The target was a DUF11 domain-containing protein from Pseudomonadota.

Target sequence: MLGKPTVLITVASIYAATPAFAQSPAIQLNSDVELAQEILTEEGAQTQFVEPAKVVPGDKLRFTISYRNVGSDLVEDFVVTNPMPSAVMLAAEGAAEHEVSVDGGDSWGALADMMVTDAVSGEPRAAIAADVTHVRWLLAKVQPGEFGQVQYFAIVR

Starting antibody Fv, with heavy (HC) and light (LC) chains each numbered sequentially: VH: EVQLVESGGGLVKPGGSLRLSCAASGFTFKHAYMNWVRQAPGKGLEWVGRIQNKFDDAPTDYAAPVKGRFTISRDDSKNTLYLQMNSLKSEDTAVYYCTTGNSDEGSGFAFDYWGQGTLVTVSS VL: QSVLTQPPSVSGAPGQRVTISCTGSSSNINDDNDVYWYQQLPGTAPKLIIYGDDKRLSGVPDRFSASKSGPSASLAITGLQAEDEADYYCQSYDVSDDGYYVFGTGTKVTVL

Structure prediction before any mutation:
């Protein structure tokens, strides 16, 4: 009994699609997850993204959050916040587009600027991708009828 | 690499119908927001319509000259965008491009990737 | 119906500067939306070159620049080269009328 077909169900159920409703009912959010696969072509290795039926440690996933302004007014400064599933750690792709939290959403910034308390030694250390608890994006302006998406990449632990 | 390939263009009489296809590859089609843009011979660009991704129930929007006559649809299992054109008029004669802005490197708000286009001629 | 007005043509000798205006209204060129610019070489599909009013897409030479002021935008090409001979379109997002995306009327750049 190898593989974990419940990973597909678990991954779909563990990223929050609803925090945005409290912030603005005009912005609808939906989310999806894909498995990155390397394929070889005559031009070399290329990445394709497929439905994740079964994932193993080391697999790269892409999380996509789609947004849409279904209201009639401009929405400004909308924050999309997504908790990191405990089964994954943040990958480096997309770092310039999002902020991270290593303390459960209390403080935010670039990963390179963050510190954590090492659980074994009790001493401060630089944060690493495995310490990330949340990612977020600022949508500065979303016009009526406008839609788009934000993405982050993660590695299965 | 992102690729968009339009097909289905041709000669059609006024009042006729035609269906265009756009085959997509190199990106995750089911997340993409897709557009049709047309260009009459020797003229400028004109937005025709758009379709949102399936997760937002794939709503569509159309420019006024085509509203009620054209229908945009998508089949995510085939990575294909469609434009059904009914009640065609001579002013619908154009090269039709499919476009998307949903790329990993491009702007999400613009017409970043374009196909080569397919010519539709509406003539008696 | 929304329209972004551009001059039909501009021309310049190699090495010169040309500018292309794009004039709209407060509903389609304003502080709350972006203007985009496209280059269309003869016989090809359009190519995005400027996004976010003034930002060059990766691989676009720095002799292309753009700005936005009031209901107008401008594209400038310095150091004009033969390969710059093309049609150029501005584009914005209109929040009033029943159009979401509106293109400019287009400008043919001729290199003398």

All structures were computer models, and the effects on binding were predicted from them rather than measured.

## Step 1: HC 33 and 109

Changing HC tyrosine 33 to serine and HC phenylalanine 109 to lysine raised predicted affinity. In CDR-H1, the smaller serine still touched target Phe147 but gave up the tyrosine's packing and hydrogen bond with Gly148. In CDR-H3, the phenyl ring had rested against target Glu146, and lysine kept that contact while adding a salt bridge. The charge pairing may have outweighed the losses, though neither substitution was tested alone. Both entered the working design.

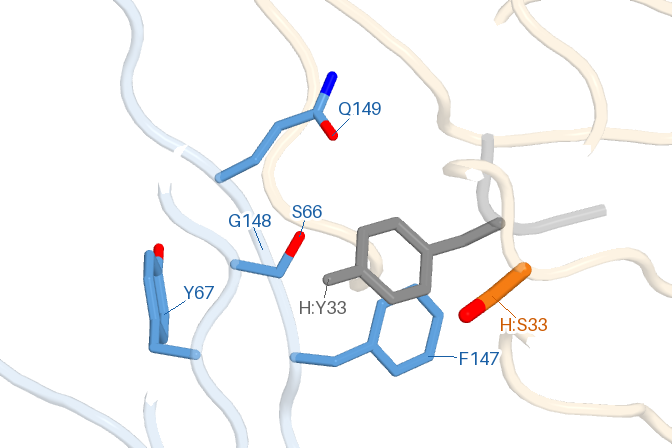
HC tyrosine 33 (gray) to serine (orange), with target residues including Phe147 and Gly148 in blue. In every panel, a dashed line is a polar contact in that particular model; the discussion ignores those that don't recur across predictions.

## Step 2: HC 56

HC aspartate 56 to serine, in CDR-H2, left predicted binding about unchanged and was not kept. Serine preserved the hydrogen bond to target Asn30 but lost the packing and salt bridge with target Arg68. HC Asp61 paired with that arginine instead, which may have compensated.

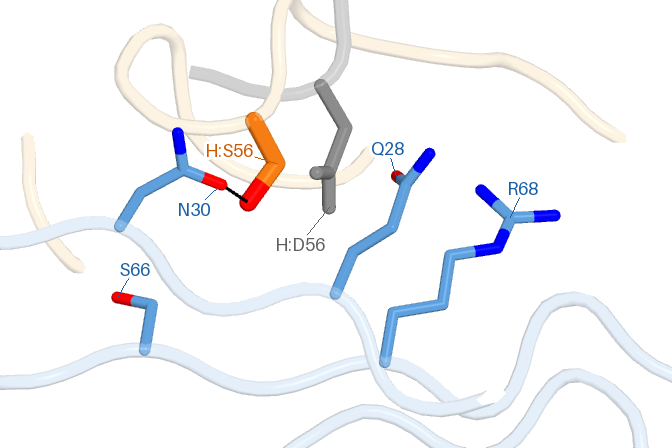
HC aspartate 56 to serine, near target Asn30 and Arg68.

## Step 3: HC 30 and 102

With HC lysine 30 to histidine and HC asparagine 102 to glutamine, predicted affinity fell sharply. The CDR-H1 lysine had formed salt bridges with target Asp32 and Glu51, while the CDR-H3 asparagine only grazed target Gln149. The variant could not be placed reliably and was dropped. A shorter, mostly neutral histidine would probably suit that acidic patch poorly, but the glutamine may also have contributed.

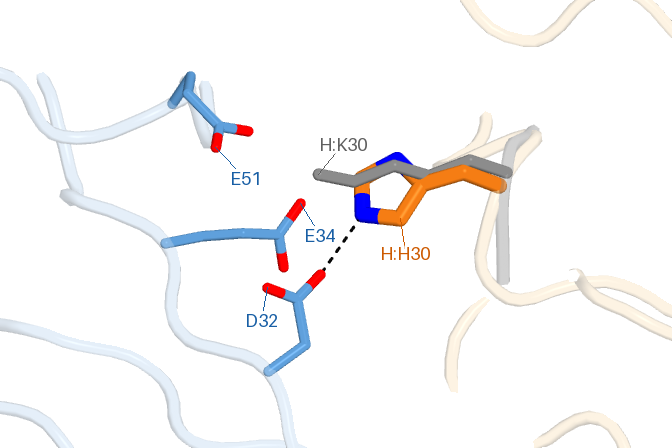
HC lysine 30 to histidine, with target Asp32, Glu34 and Glu51.

## Step 4: HC 50 and LC 32

HC arginine 50 to asparagine, together with LC aspartate 32 to tryptophan, was predicted to destabilize the complex severely. The CDR-H2 arginine had lain against target Phe147 and hydrogen-bonded to the Gly145 backbone. The CDR-L1 aspartate had contacted target Leu74 and Gln143 and formed a salt bridge with Lys141. No dependable model emerged, so lost polar contacts and added bulk remained only plausible causes. Neither substitution was retained.

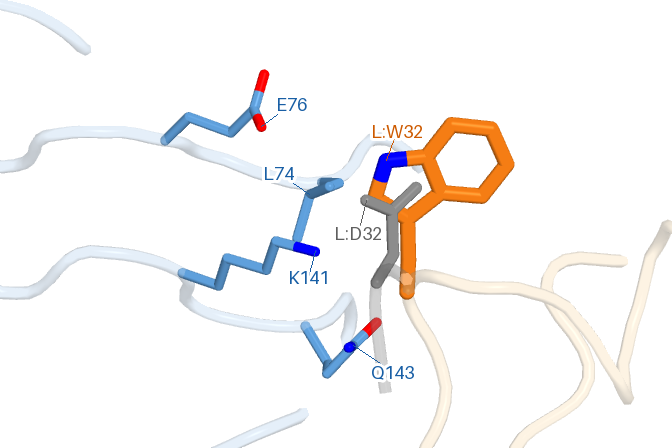
LC aspartate 32 to tryptophan, with target Leu74, Glu76, Lys141 and Gln143.

## Step 5: HC 33 and 109

HC serine 33 to tryptophan and HC lysine 109 to asparagine improved predicted binding. Where serine had reached only target Phe147, the broad indole also lay against Arg68, a favorable neighbor for an aromatic ring. Asparagine exchanged the salt bridge with target Glu146 for a hydrogen bond to the Pro144 backbone.

The antibody also shifted: HC Arg50 left target Gly145 and Phe147, and LC Asp32 gained contacts with target Pro144 and the Leu74 backbone. The benefit could have come from either side chain or from this rearrangement. Both substitutions were carried forward.

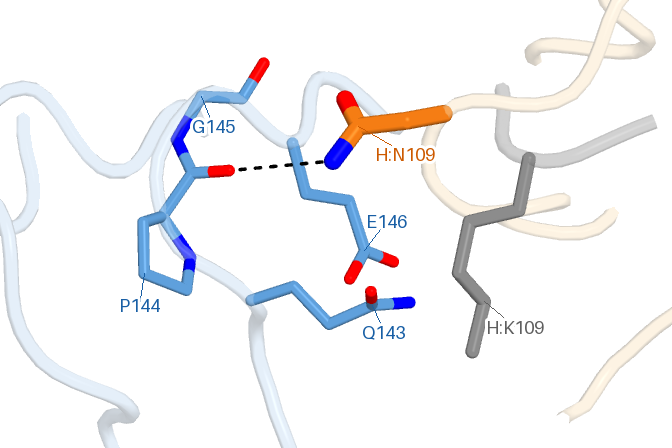
HC lysine 109 to asparagine, beside target Gln143 through Glu146.

## Step 6: HC 107

HC serine 107 to histidine was predicted to stabilize the complex and joined the working design. Neither side chain made lasting contact with the target, so direct interactions did not explain the gain. Nearby, HC Ser103 settled against target Gly148, while LC Val95 lost touch with target Ser72. An indirect effect on the shape of CDR-H3 was one possibility.

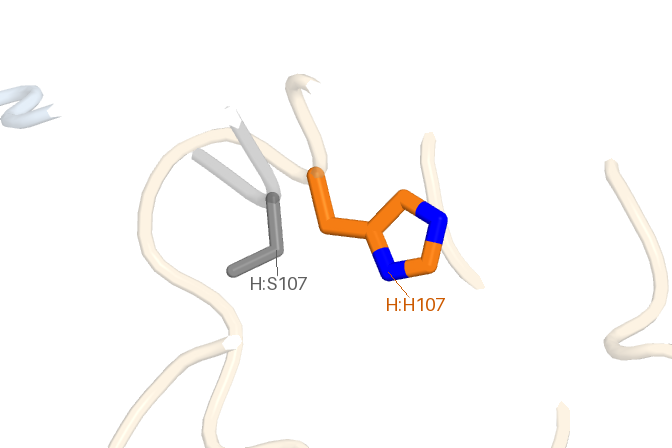
HC serine 107 to histidine, with no target residue close enough to draw.

## Step 7: HC 33 and LC 32

After HC tryptophan 33 to aspartate and LC aspartate 32 to asparagine, predicted binding was essentially unchanged. The new HC aspartate replaced packing against target Arg68 and Phe147 with a salt bridge to Arg68. The LC asparagine turned a like-charge encounter with target Asp73 into a hydrogen bond. However, HC Gln52 and HC Asp56 lost hydrogen bonds, so gains and losses may have cancelled. The working design stayed as it was.

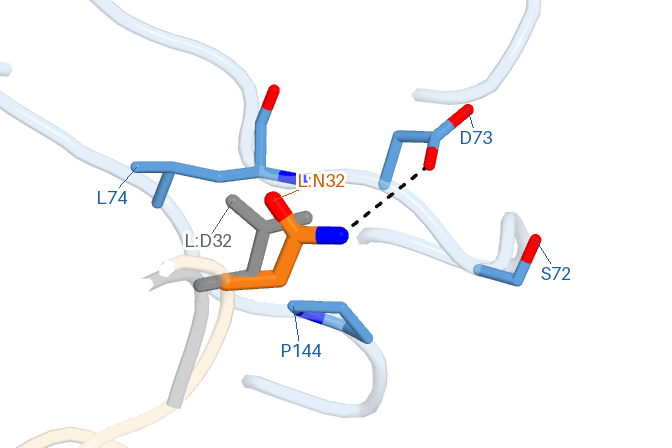
LC aspartate 32 to asparagine, near target Asp73, Leu74 and Pro144.

## Step 8: HC 52 and 103

HC glutamine 52 to arginine and HC serine 103 to glycine greatly reduced predicted binding and were discarded. The CDR-H2 glutamine had hydrogen-bonded to target Arg68, whereas arginine brought a positive charge up against it. The CDR-H3 serine had packed against target Phe147 and Gly148 and made a main-chain hydrogen bond with Gln149, which glycine merely brushed. Repulsion, lost packing or a looser loop could each have contributed.

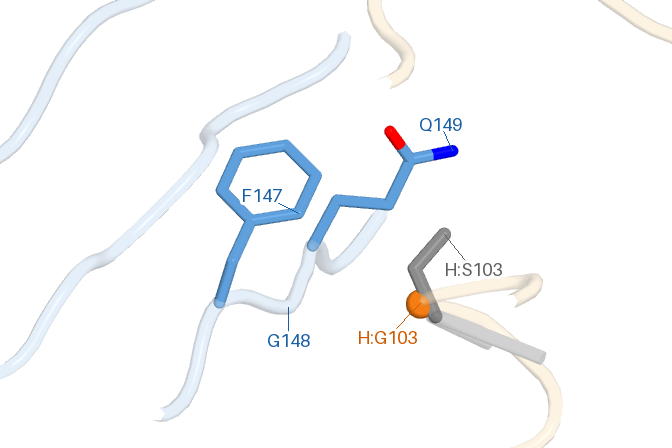
HC serine 103 to glycine, beside target Phe147, Gly148 and Gln149.

## Step 9: HC 108

A single CDR-H3 substitution, HC glycine 108 to threonine, made predicted affinity fall steeply. Glycine had only skimmed target Gln143, Glu146 and Phe147, and the variant had no trustworthy binding geometry. There may have been no room for a branched side chain, or the loop may have needed backbone angles that favor glycine. The glycine stayed.

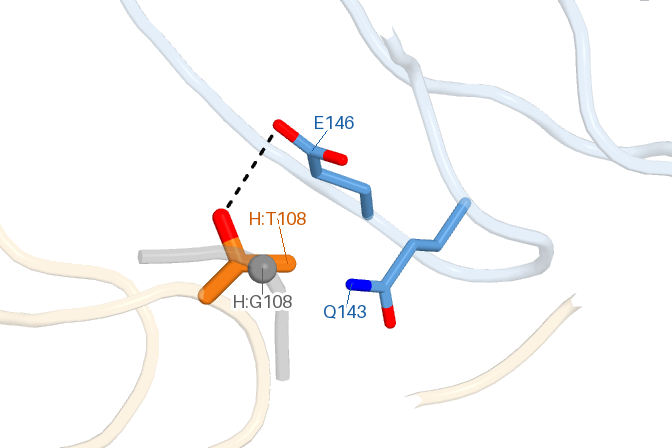
HC glycine 108 to threonine, near target Gln143 and Glu146.

## Step 10: HC 103 and 109

Combining HC serine 103 to arginine with HC asparagine 109 to aspartate was predicted to destabilize the complex strongly. The serine had fitted against the target strand at Phe147 to Gln149, where arginine might be too large. The asparagine had hydrogen-bonded to the backbone of target Pro144, and aspartate would lack its donor group while adding negative charge near target Glu146. Without a reliable model, neither explanation could be checked. The pair was set aside.

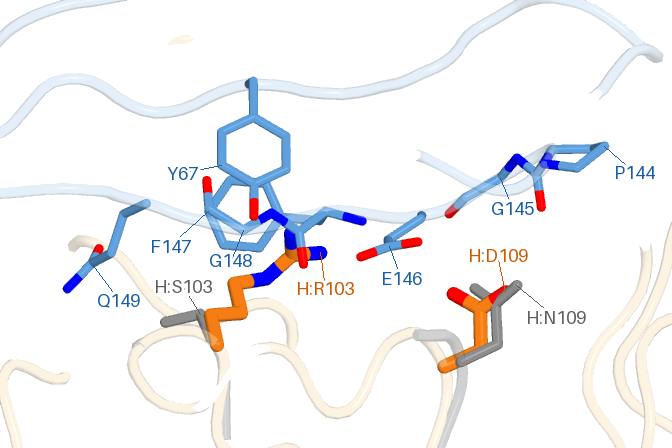
HC serine 103 to arginine and HC asparagine 109 to aspartate, overlaid on the earlier design's pose, with target Tyr67 and Pro144 through Gln149.

## Step 11: HC 103

HC serine 103 to threonine made little difference to predicted affinity, and serine was retained. Threonine lost the main-chain hydrogen bond to target Gln149 but packed along Phe147, Gly148 and Gln149. This suggested that a compact residue lying against the strand could do without that particular bond.

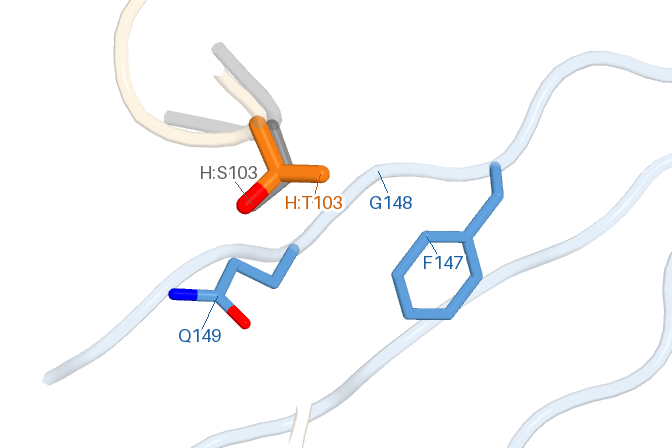
HC serine 103 to threonine, alongside target Phe147, Gly148 and Gln149.

## Step 12: HC 55 and 109

With HC phenylalanine 55 to tyrosine and HC asparagine 109 to aspartate, predicted binding was greatly reduced, and neither was kept. The CDR-H2 phenylalanine had covered target Asn30 and Asp32, and the asparagine had bonded to target Pro144. The variant's position was too uncertain to assign new contacts. Because step 10 shared the aspartate, it was the likelier cause, although a cost from the tyrosine hydroxyl could not be excluded.

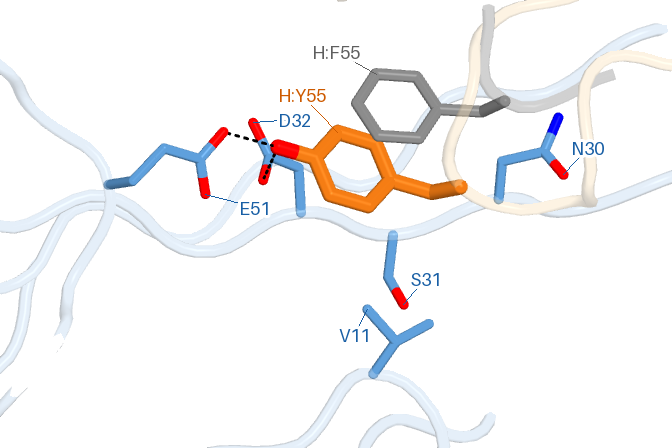
HC phenylalanine 55 to tyrosine, near target Asn30, Ser31 and Asp32.

## Step 13: HC 53 and LC 33

HC asparagine 53 to glutamate and LC asparagine 33 to tyrosine lowered predicted affinity. Both asparagines, in CDR-H2 and CDR-L1, had made only glancing contact. Glutamate now hydrogen-bonded to target Ser66, while tyrosine bonded to the backbone of target Ser72 and leaned on Pro144. Meanwhile, HC Phe55 lost its packing with target Asp32, and HC Asp56 lost contacts with target Asn30 and Arg68. The new interactions apparently did not repay the disturbance, and the pair was dropped.

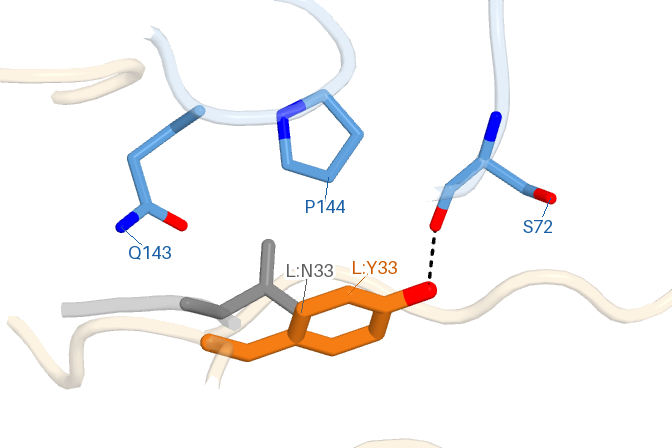
LC asparagine 33 to tyrosine, with target Ser72, Gln143 and Pro144.

## Step 14: HC 33 and 104

HC tryptophan 33 to leucine and HC aspartate 104 to glutamine left predicted binding roughly level. Leucine still met target Phe147 but no longer reached Arg68, and the hydrogen bond from HC 104 in CDR-H3 moved from target Gln149 to Gln151. New contacts elsewhere, including HC Gln52 packing against target Arg68, may have offset the losses. Neither substitution was adopted.

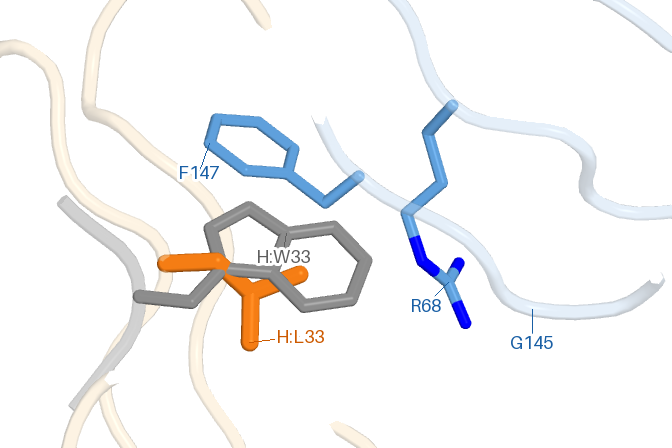
HC tryptophan 33 to leucine, with target Arg68, Gly145 and Phe147.

## The resulting design

The best design was the one from step 6, with predicted binding greatly improved over the start. Its net substitutions were HC tyrosine 33 to tryptophan, HC serine 107 to histidine and HC phenylalanine 109 to asparagine.

Final sequence: VH: EVQLVESGGGLVKPGGSLRLSCAASGFTFKHAWMNWVRQAPGKGLEWVGRIQNKFDDAPTDYAAPVKGRFTISRDDSKNTLYLQMNSLKSEDTAVYYCTTGNSDEGHGNAFDYWGQGTLVTVSS VL: QSVLTQPPSVSGAPGQRVTISCTGSSSNINDDNDVYWYQQLPGTAPKLIIYGDDKRLSGVPDRFSASKSGPSASLAITGLQAEDEADYYCQSYDVSDDGYYVFGTGTKVTVL

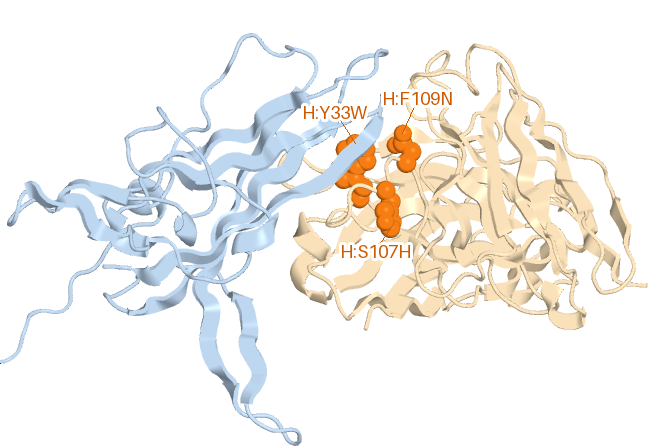
The final complex, with the target pale blue, the antibody pale orange and side chains that differ from the start as orange spheres.

The predictions favored a binder that met the target's acidic Asp32 and Glu34 with a positive HC Lys30, supported by hydrogen bonding from HC His31 and packing from HC Phe55. Around target Arg68 and Phe147, they favored HC Trp33 and a neutral, polar HC Gln52. This region had some latitude: serine was tolerated in place of HC Asp56, as were aspartate and leucine at HC 33 in paired substitutions.

Along target Gln143 to Gln149, the preferred CDR-H3 had serine or threonine at HC 103, histidine at HC 107, glycine at HC 108 and a neutral hydrogen-bond donor at HC 109. LC Asp34, Tyr36, Tyr93 and Val95 added polar and packing contacts around target Lys141 to Gly145, but were never varied.

The clearest thing to avoid was threonine in place of HC Gly108. On the less certain evidence of paired substitutions, the predictions also disfavored removing the charge at HC 30, placing like charges at HC 52 or HC 109 near target Arg68 or Glu146, and adding bulk at HC 103 or LC 32.